User: The target is the archaeal protein H8D38_04480: MNEEDKKLLLKLAREAIVTHFKRQEPNINDVMHLNEEQGVFVTLHKNKQLRGCIGFPEPIMSLYKAVIEAAREAAFGDPRFPLLTKDELRDVEIEISVITVPELIKVNDSTEYTKNISIGRNGLIIRSVHGSGLLLPQVAIEHNFTVGQFLNCLCQKAGLPFSAWEDLNNQIYKFQAEVFSE

The starting minibinder is: RLRKFSAEEIIGAFRAFFKELRENNIKFSSSGFNSEQIEALRDFLRNVLGLSDDEVDNVVERFQRLYAFAQ

Modelled complex:
């Protein structure tokens, strides 16, 4: 994705939040060409800390529509945080992650995960009857994780034991992301 | 026969659930979606939205594929 389109999507994400306070829709005239169906996450940071992160991992709507919805969900629909207030907006930084379709990592035993996961390149999803979680690829770089540490953190985020990834009944998916921020 | 919900309907159901939790001052403490939260979602879909057991199963199964909170 070129740098101008990244800037347009970041501006759109911020407009989606601002217009929500006004009960209006954002202007889409400059972004309607960004209509490929792609998975996306919008991350809000406040004071360098997570303030909300919601996304649609499957490519179920046009990219520009997905950015609008994900931005509003990250601000107003993330159950881990209170509703974003208008006063918080000046302290919020927006990050967008456009992702590839998640693919199941097929292994015969859990020791094979290290050769199937590339730190800094792959994001991960765990899906279990007891919980689910998702980590974007930049998280592993920010924390200097090994593959094992990344998997442990993924399980923790899903509310599972740290070693739950060793149980092959738990499904682990990988994806890649193009990440850009204000 | 089998009723399939659109992605918009699934996302809407989750928005309604989270709104209900917030209005009842029920905090979501996990950074993921654990089994207790899954059961609370099932109860909401059944008792508040009036969904059948098969419909509830469908919505819950699709949650992880269509809507996620991360990091």
């Amino acid at each position: 994705m070129n740098e101008e389109d990244k800037k347009l999507l970041l501006k759109l994400a911020r407009e989606a939040i601002v217009t929500h306070f006004k009960r209006q829709e954002p202007n889409i005239n400059d972004v309607m060409h960004l209509n490929e169906e792609q998975g996306v996450f919008v991350t809000l940071h406040k004071n360098k800390q997570l303030r909300g992160c919601i996304g649609f991992p499957e490519p179920i709507m046009s990219l520009y529509k997905a950015v609008i919805e994900a931005a509003r969900e990250a601000a107003f629909g993330d159950p881990r945080f209170p509703l974003l207030t208008k006063d918080e907006l000046r302290d919020v930084e927006i990050e967008i992650s456009v992702i590839t379709v998640p693919e199941l990592i097929k292994v015969n035993d859990s020791t094979e995960y290290t050769k199937n996961i590339s730190i800094g390149r792959n994001g991960l999803i765990i899906r279990s009857v007891h919980g689910s979680g998702l980590l974007l690829p930049q998280v592993a770089i920010e924390h200097n994780f090994t593959v094992g540490q990344f998997l442990n953190c993924l399980c923790q985020k899903a509310g599972l034991p740290f070693s739950a990834w060793e149980d092959l009944n738990n499904q682990i998916y990988k994806f890649q992301a193009e990440v850009f921020s204000e | 026969r089998l009723r399939k919900f659109s992605a918009e309907e699934i996302i809407g159901a989750f928005r309604a659930f989270f709104k209900e939790l917030r209005e009842n001052n029920i905090k979501f403490s996990s950074s993921g979606f654990n089994s207790e939260q899954i059961e609370a979602l099932r109860d909401f879909l059944r008792n508040v939205l009036g969904l059948s057991d098969d419909e509830v199963d469908n919505v819950v199964e699709r949650f992880q594929r269509l809507y996620a909170f991360a990091q």

All structures and changes in binding discussed here are computed predictions, not measurements.

What does F18V do in the binder's first helix?

Advisor: Predicted affinity rises. V18 still rests against target P79, while binder F14 gains contact with P79 and binder R22 hydrogen-bonds to the backbone of target D78. The smaller side chain may let the helix settle closer. This design becomes the parent.

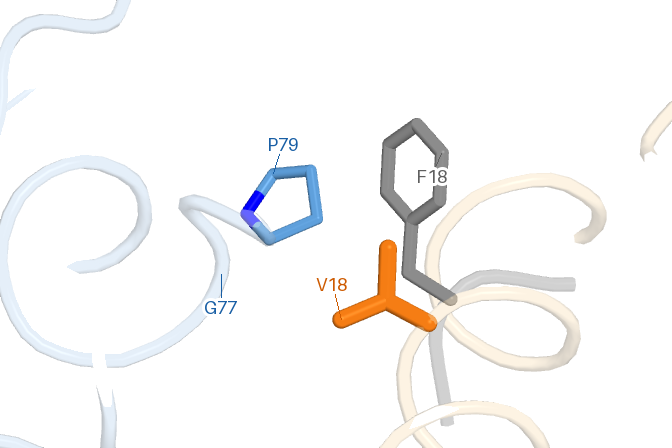
F18V beside target G77 and P79, with the old side chain gray, the new one orange and target residues blue. The close-ups each come from a single predicted structure, whose polar contacts are dashed; a bond that most other predictions lack is treated as absent in the text.

User: And S35Q, in the second helix?

Advisor: Predicted affinity holds steady, so the parent stays. Both residues touch target H130 and bond to it backbone to backbone, which needs no particular side chain.

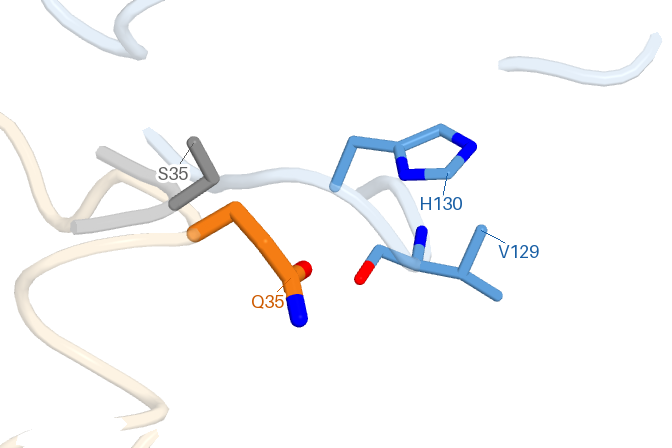
S35Q near target V129 and H130.

User: What about L21Q and R22I in the first helix, with L66A in the third?

Advisor: That is a much poorer predicted binder, with no reliable pose to inspect. In the parent, R22 hydrogen-bonds to the backbone of target F76, D78 and F81, which isoleucine's side chain cannot do. L66 lies against target I60, and L21 only grazes target P79. Any of the three changes could be responsible.

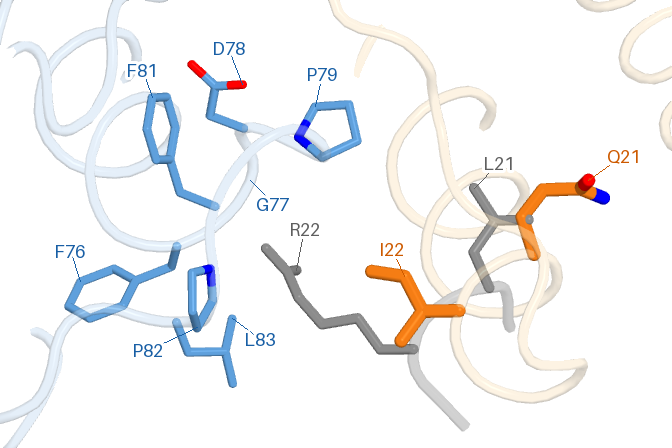
R22I and L21Q near the target stretch from F76 to L83.

User: How does F28K fare, in the loop after the first helix?

Advisor: Predicted affinity falls sharply. Lysine still touches target P79, but the backbone hydrogen bond to it disappears. An aromatic ring suits a proline surface and may hold this loop in shape, whereas lysine is flexible and brings positive charge near target R80.

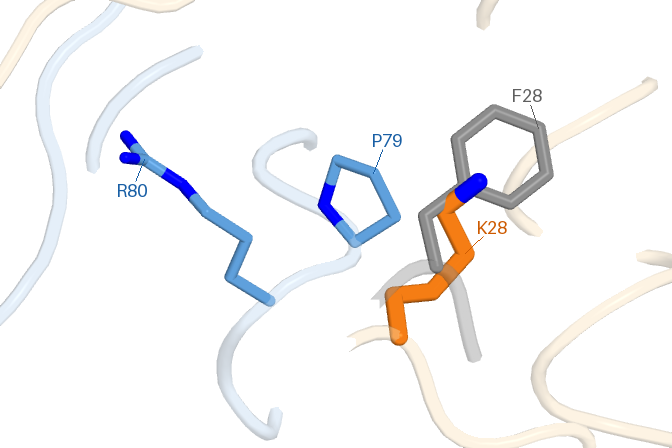
F28K beside target P79 and R80.

User: Suppose I11V in the first helix is combined with the loop changes S31E and N34D?

Advisor: The design is inferior by the score. V11 keeps contact with target F56, and position 34 remains peripheral. S31 hydrogen-bonds to target K157 and lies against it, but E31 hardly reaches it despite the complementary charge. That loss may matter, though it is not tested alone.

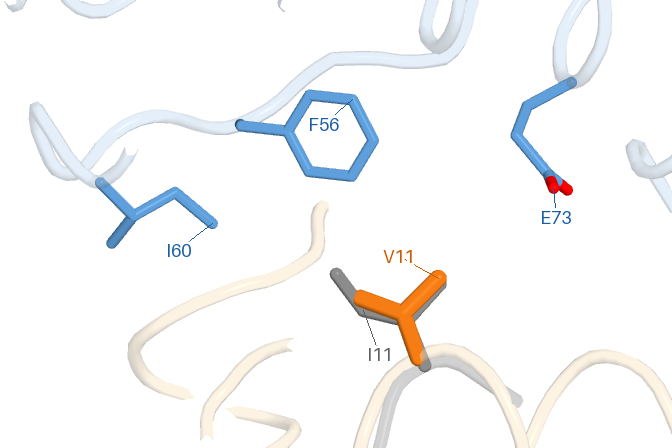
I11V near target F56, I60 and E73.

User: What happens with F14M, in the first helix?

Advisor: Predicted affinity is essentially unchanged. Methionine gives up the ring's contact with target P79, so that contact appears dispensable. The parent stays.

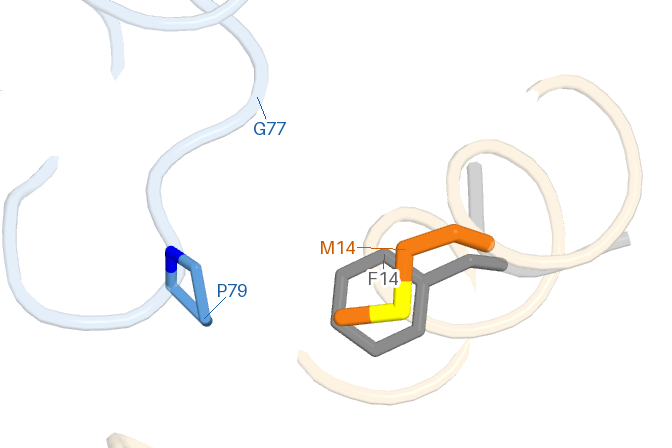
F14M near target G77 and P79.

User: How about A7N in the first helix, N58Q in the third and Y67V in the C-terminal tail?

Advisor: Together they make a better predicted binder and the new parent. Y67 touches target I54, F56 and E73 and hydrogen-bonds to E73 and the G77 backbone; valine keeps only the F56 contact. Position 7 still just brushes target I60, and 58 has no lasting contact. Binder R22 now reaches target P82, and binder K27 reaches target R80. Removing bulk may improve the fit, but no single change can be credited.

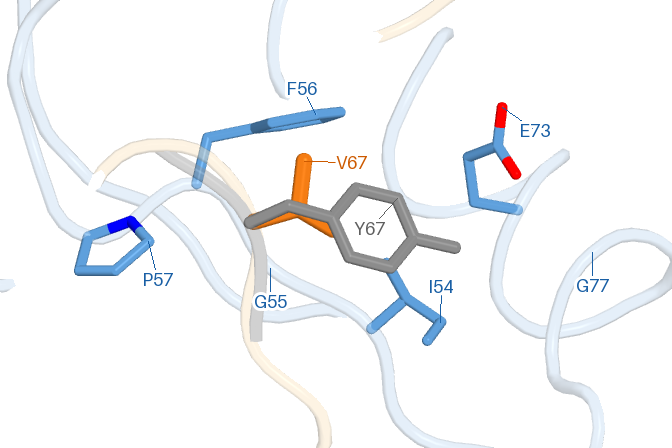
Y67V among target I54, F56, E73 and G77.

User: And K27A, in the loop?

Advisor: The score barely moves, and the parent is retained. Alanine loses the contact with target R80, suggesting that this pairing of two positive side chains contributes little.

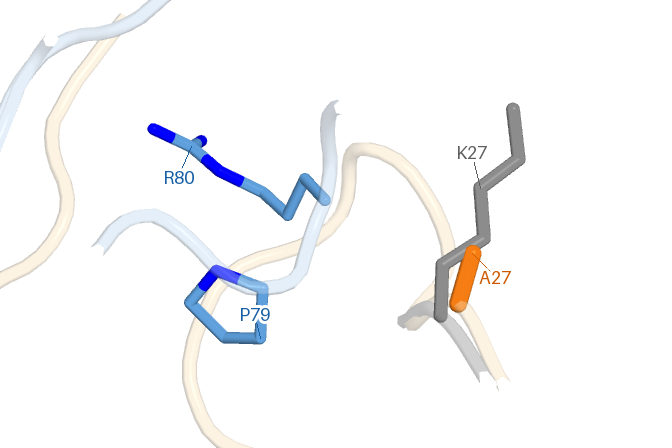
K27A near target P79 and R80.

User: What comes of L21Q and L66F with A70S in the tail?

Advisor: Predicted affinity decreases greatly. S70 keeps the backbone bonds to target C53 and R80 but loses alanine's packing against F41 and C53, so a hydroxyl may fit poorly here. F66 touches target E58 as well as I60, and Q21 makes no stable contact. Binder F14, R22 and K27 also lose packing. Since L21Q appears in both this and an earlier poor design, it may be disturbing the binder's own fold.

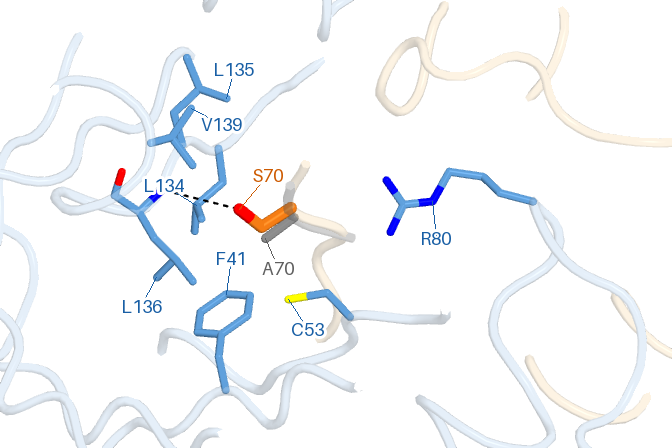
A70S among target F41, C53, R80 and L136.

User: What about K19R, in the first helix?

Advisor: It makes no real difference to predicted affinity and is not kept. The charge is preserved, and neither residue engages the target consistently.

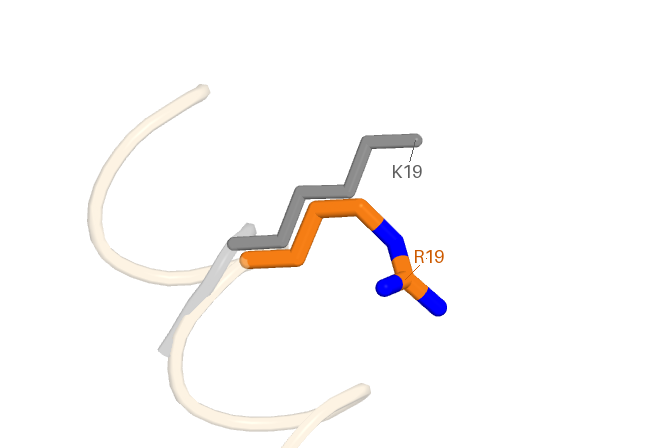
K19R, with no target residue close enough to draw.

User: And R15H and R22V in that helix, together with F28Q?

Advisor: This design is far inferior by the score. R15 forms salt bridges with target E69 and E73, whereas the shorter, mostly neutral histidine only hydrogen-bonds to E73. V22 still touches target L83 but loses arginine's bonds to the target backbone. Q28, like K28 before it, loses the backbone bond to target P79. Each loss plausibly contributes.

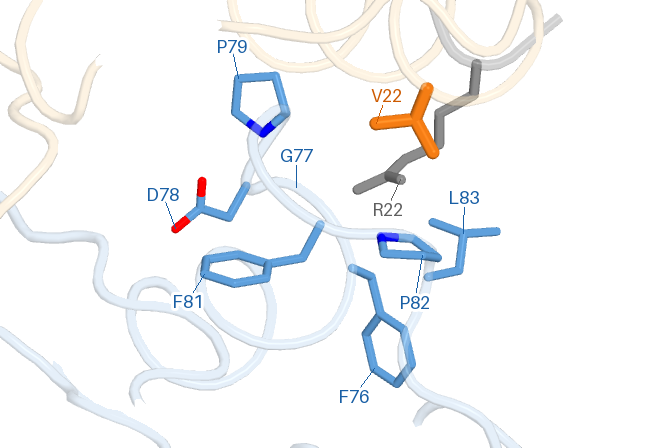
R22V beside target F76, D78, F81 and L83.

User: What if the loop takes F33G, along with L66K and V67R?

Advisor: Predicted affinity drops steeply, and the pose is too uncertain to read. In the parent, L66 and V67 cover target I60 and F56, a hydrophobic patch that probably disfavors charged replacements. Glycine could also loosen the loop where F33 bonds to the backbone of target S132. These effects cannot be separated.

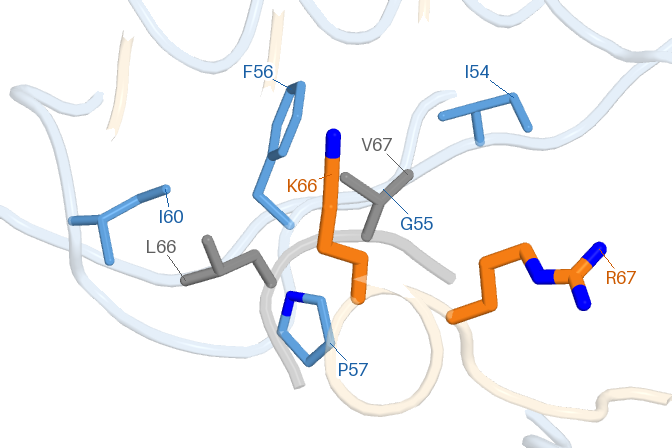
V67R and L66K laid onto the parent's pose, near target F56 and I60.

User: How do S35Q and A70G do with F63V in the third helix?

Advisor: Predicted affinity increases, and all three carry forward. G70 gives up alanine's packing and its bond to target R80, but makes backbone hydrogen bonds to both C53 and L136. Glycine may let the tail lie closer. Binder S31 gains a bond to R80, Q35 keeps its backbone bond to target H130, and position 63 stays off the interface. S35Q was neutral earlier, which points toward the other two changes without isolating either.

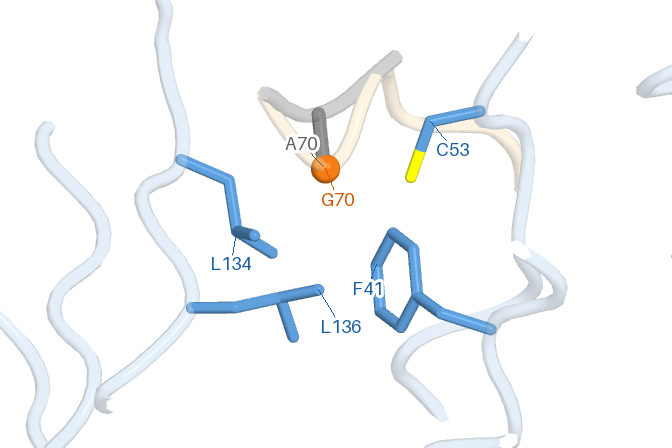
A70G among target F41, C53, L134 and L136.

User: What does S31D do in the loop?

Advisor: Predicted affinity stays about level, so serine remains. Aspartate replaces hydrogen bonds to target R80 and K157 with a salt bridge to R80, while still touching K157. The exchange seems roughly even.

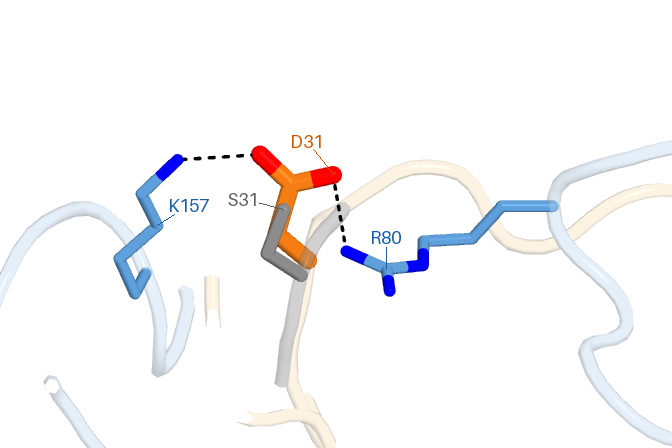
S31D with target R80 and K157.

User: And R22Q with G32A in the loop and F69Y in the tail?

Advisor: The result is a poorer predicted binder. Of arginine's backbone partners on the target, Q22 retains only F76. A32 touches target K157 but loses glycine's backbone bond to it. Y69 keeps target I54, P79 and R80 but not D78. Binder S31 and Q35 also lose bonds, so a shifted loop may share the cost.

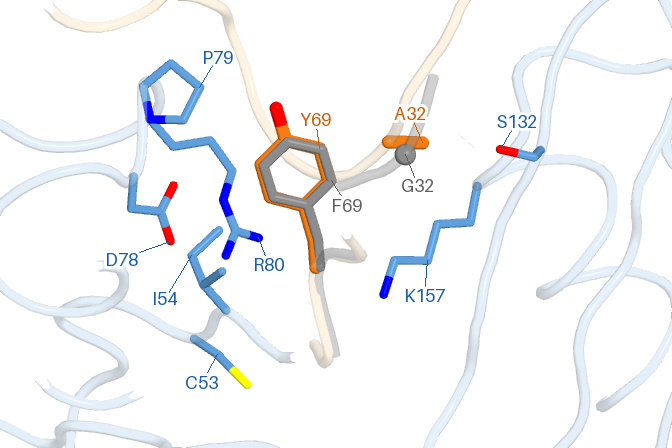
F69Y and G32A near target I54, P79, R80 and K157.

User: What about R65K, in the third helix?

Advisor: It scores on a par with the parent, which stays. Lysine still touches target E58 but loses the salt bridge to it and the contact with target R127. Both seem minor, or are offset by a new bond from binder Q35 to target H130.

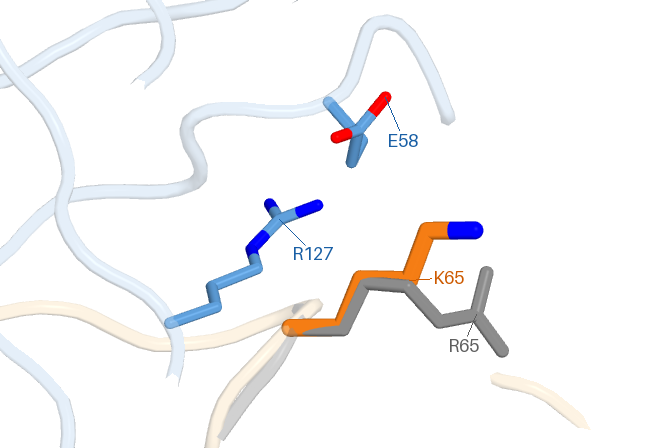
R65K near target E58 and R127.

User: And A68G, in the tail?

Advisor: Predicted affinity hardly shifts, so alanine stays. Glycine loses packing against target F41, P57 and L134 but preserves the backbone bond to G55, which may matter more than the methyl group.

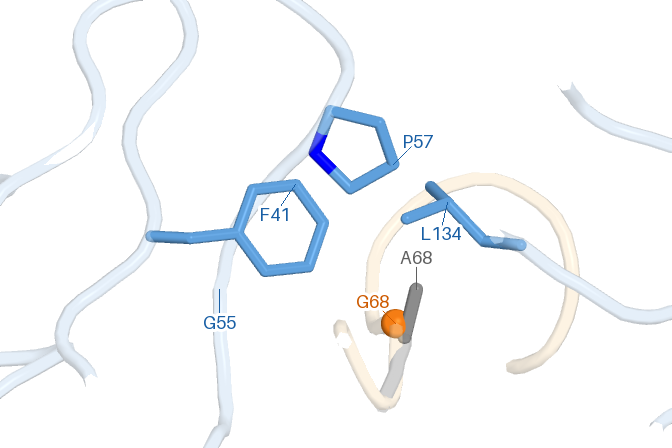
A68G among target F41, G55, P57 and L134.

User: What if A68G comes with N34M in the loop and Q37F in the second helix?

Advisor: The design is comparable by the score and is not kept. G68 behaves as before, M34 settles against target K157 and A158, and F37 reaches target P79. Binder F33 gains P79 and R80, while binder F28 loses P79 and S31 loses its R80 bond. The loop seems to trade one set of contacts for another.

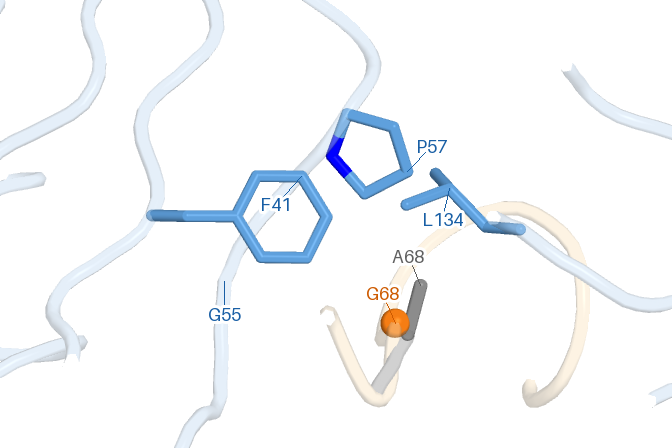
A68G in the combined design, near target F41, G55, P57 and L134.

User: Which design is best overall?

Advisor: The one carrying A7N, F18V, S35Q, N58Q, F63V, Y67V and A70G. It is a far better predicted binder than the start, with a confidently modelled interface: RLRKFSNEEIIGAFRAFVKELRENNIKFSSSGFNQEQIEALRDFLRNVLGLSDDEVDQVVERVQRLVAFGQ

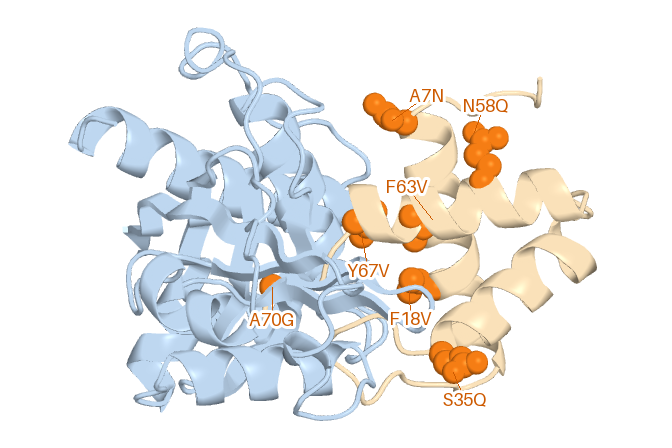
The final complex, with the target pale blue, the binder pale orange and side chains that differ from the start as orange spheres.

User: What does this target want from a binder?

Advisor: The predictions favor a tail with small residues at binder positions 68 and 70, bonding backbone to backbone with target G55, C53 and L136, while F69 lies against target I54, P79 and R80. Hydrophobic residues at binder 11, 66 and 67 cover target F56 and I60.

In the first helix, they favor valine over phenylalanine at 18, arginine at 15 for target E69 and E73, and arginine at 22 for the backbone of target F76, D78 and F81. In the loop, they favor F28 by target P79, serine or aspartate at 31, and G32 against the target K157 backbone. Binder positions 14, 19, 27, 35 and 65 tolerate the replacements tried.

The clearest thing to avoid is lysine at 28. Replacing R15, L21, R22 or G32, or putting charge at 66 and 67, also looks unfavorable, though that evidence comes only from combined changes. Extra contacts alone do not ensure higher predicted affinity: every improved design includes an aromatic residue shrinking to valine.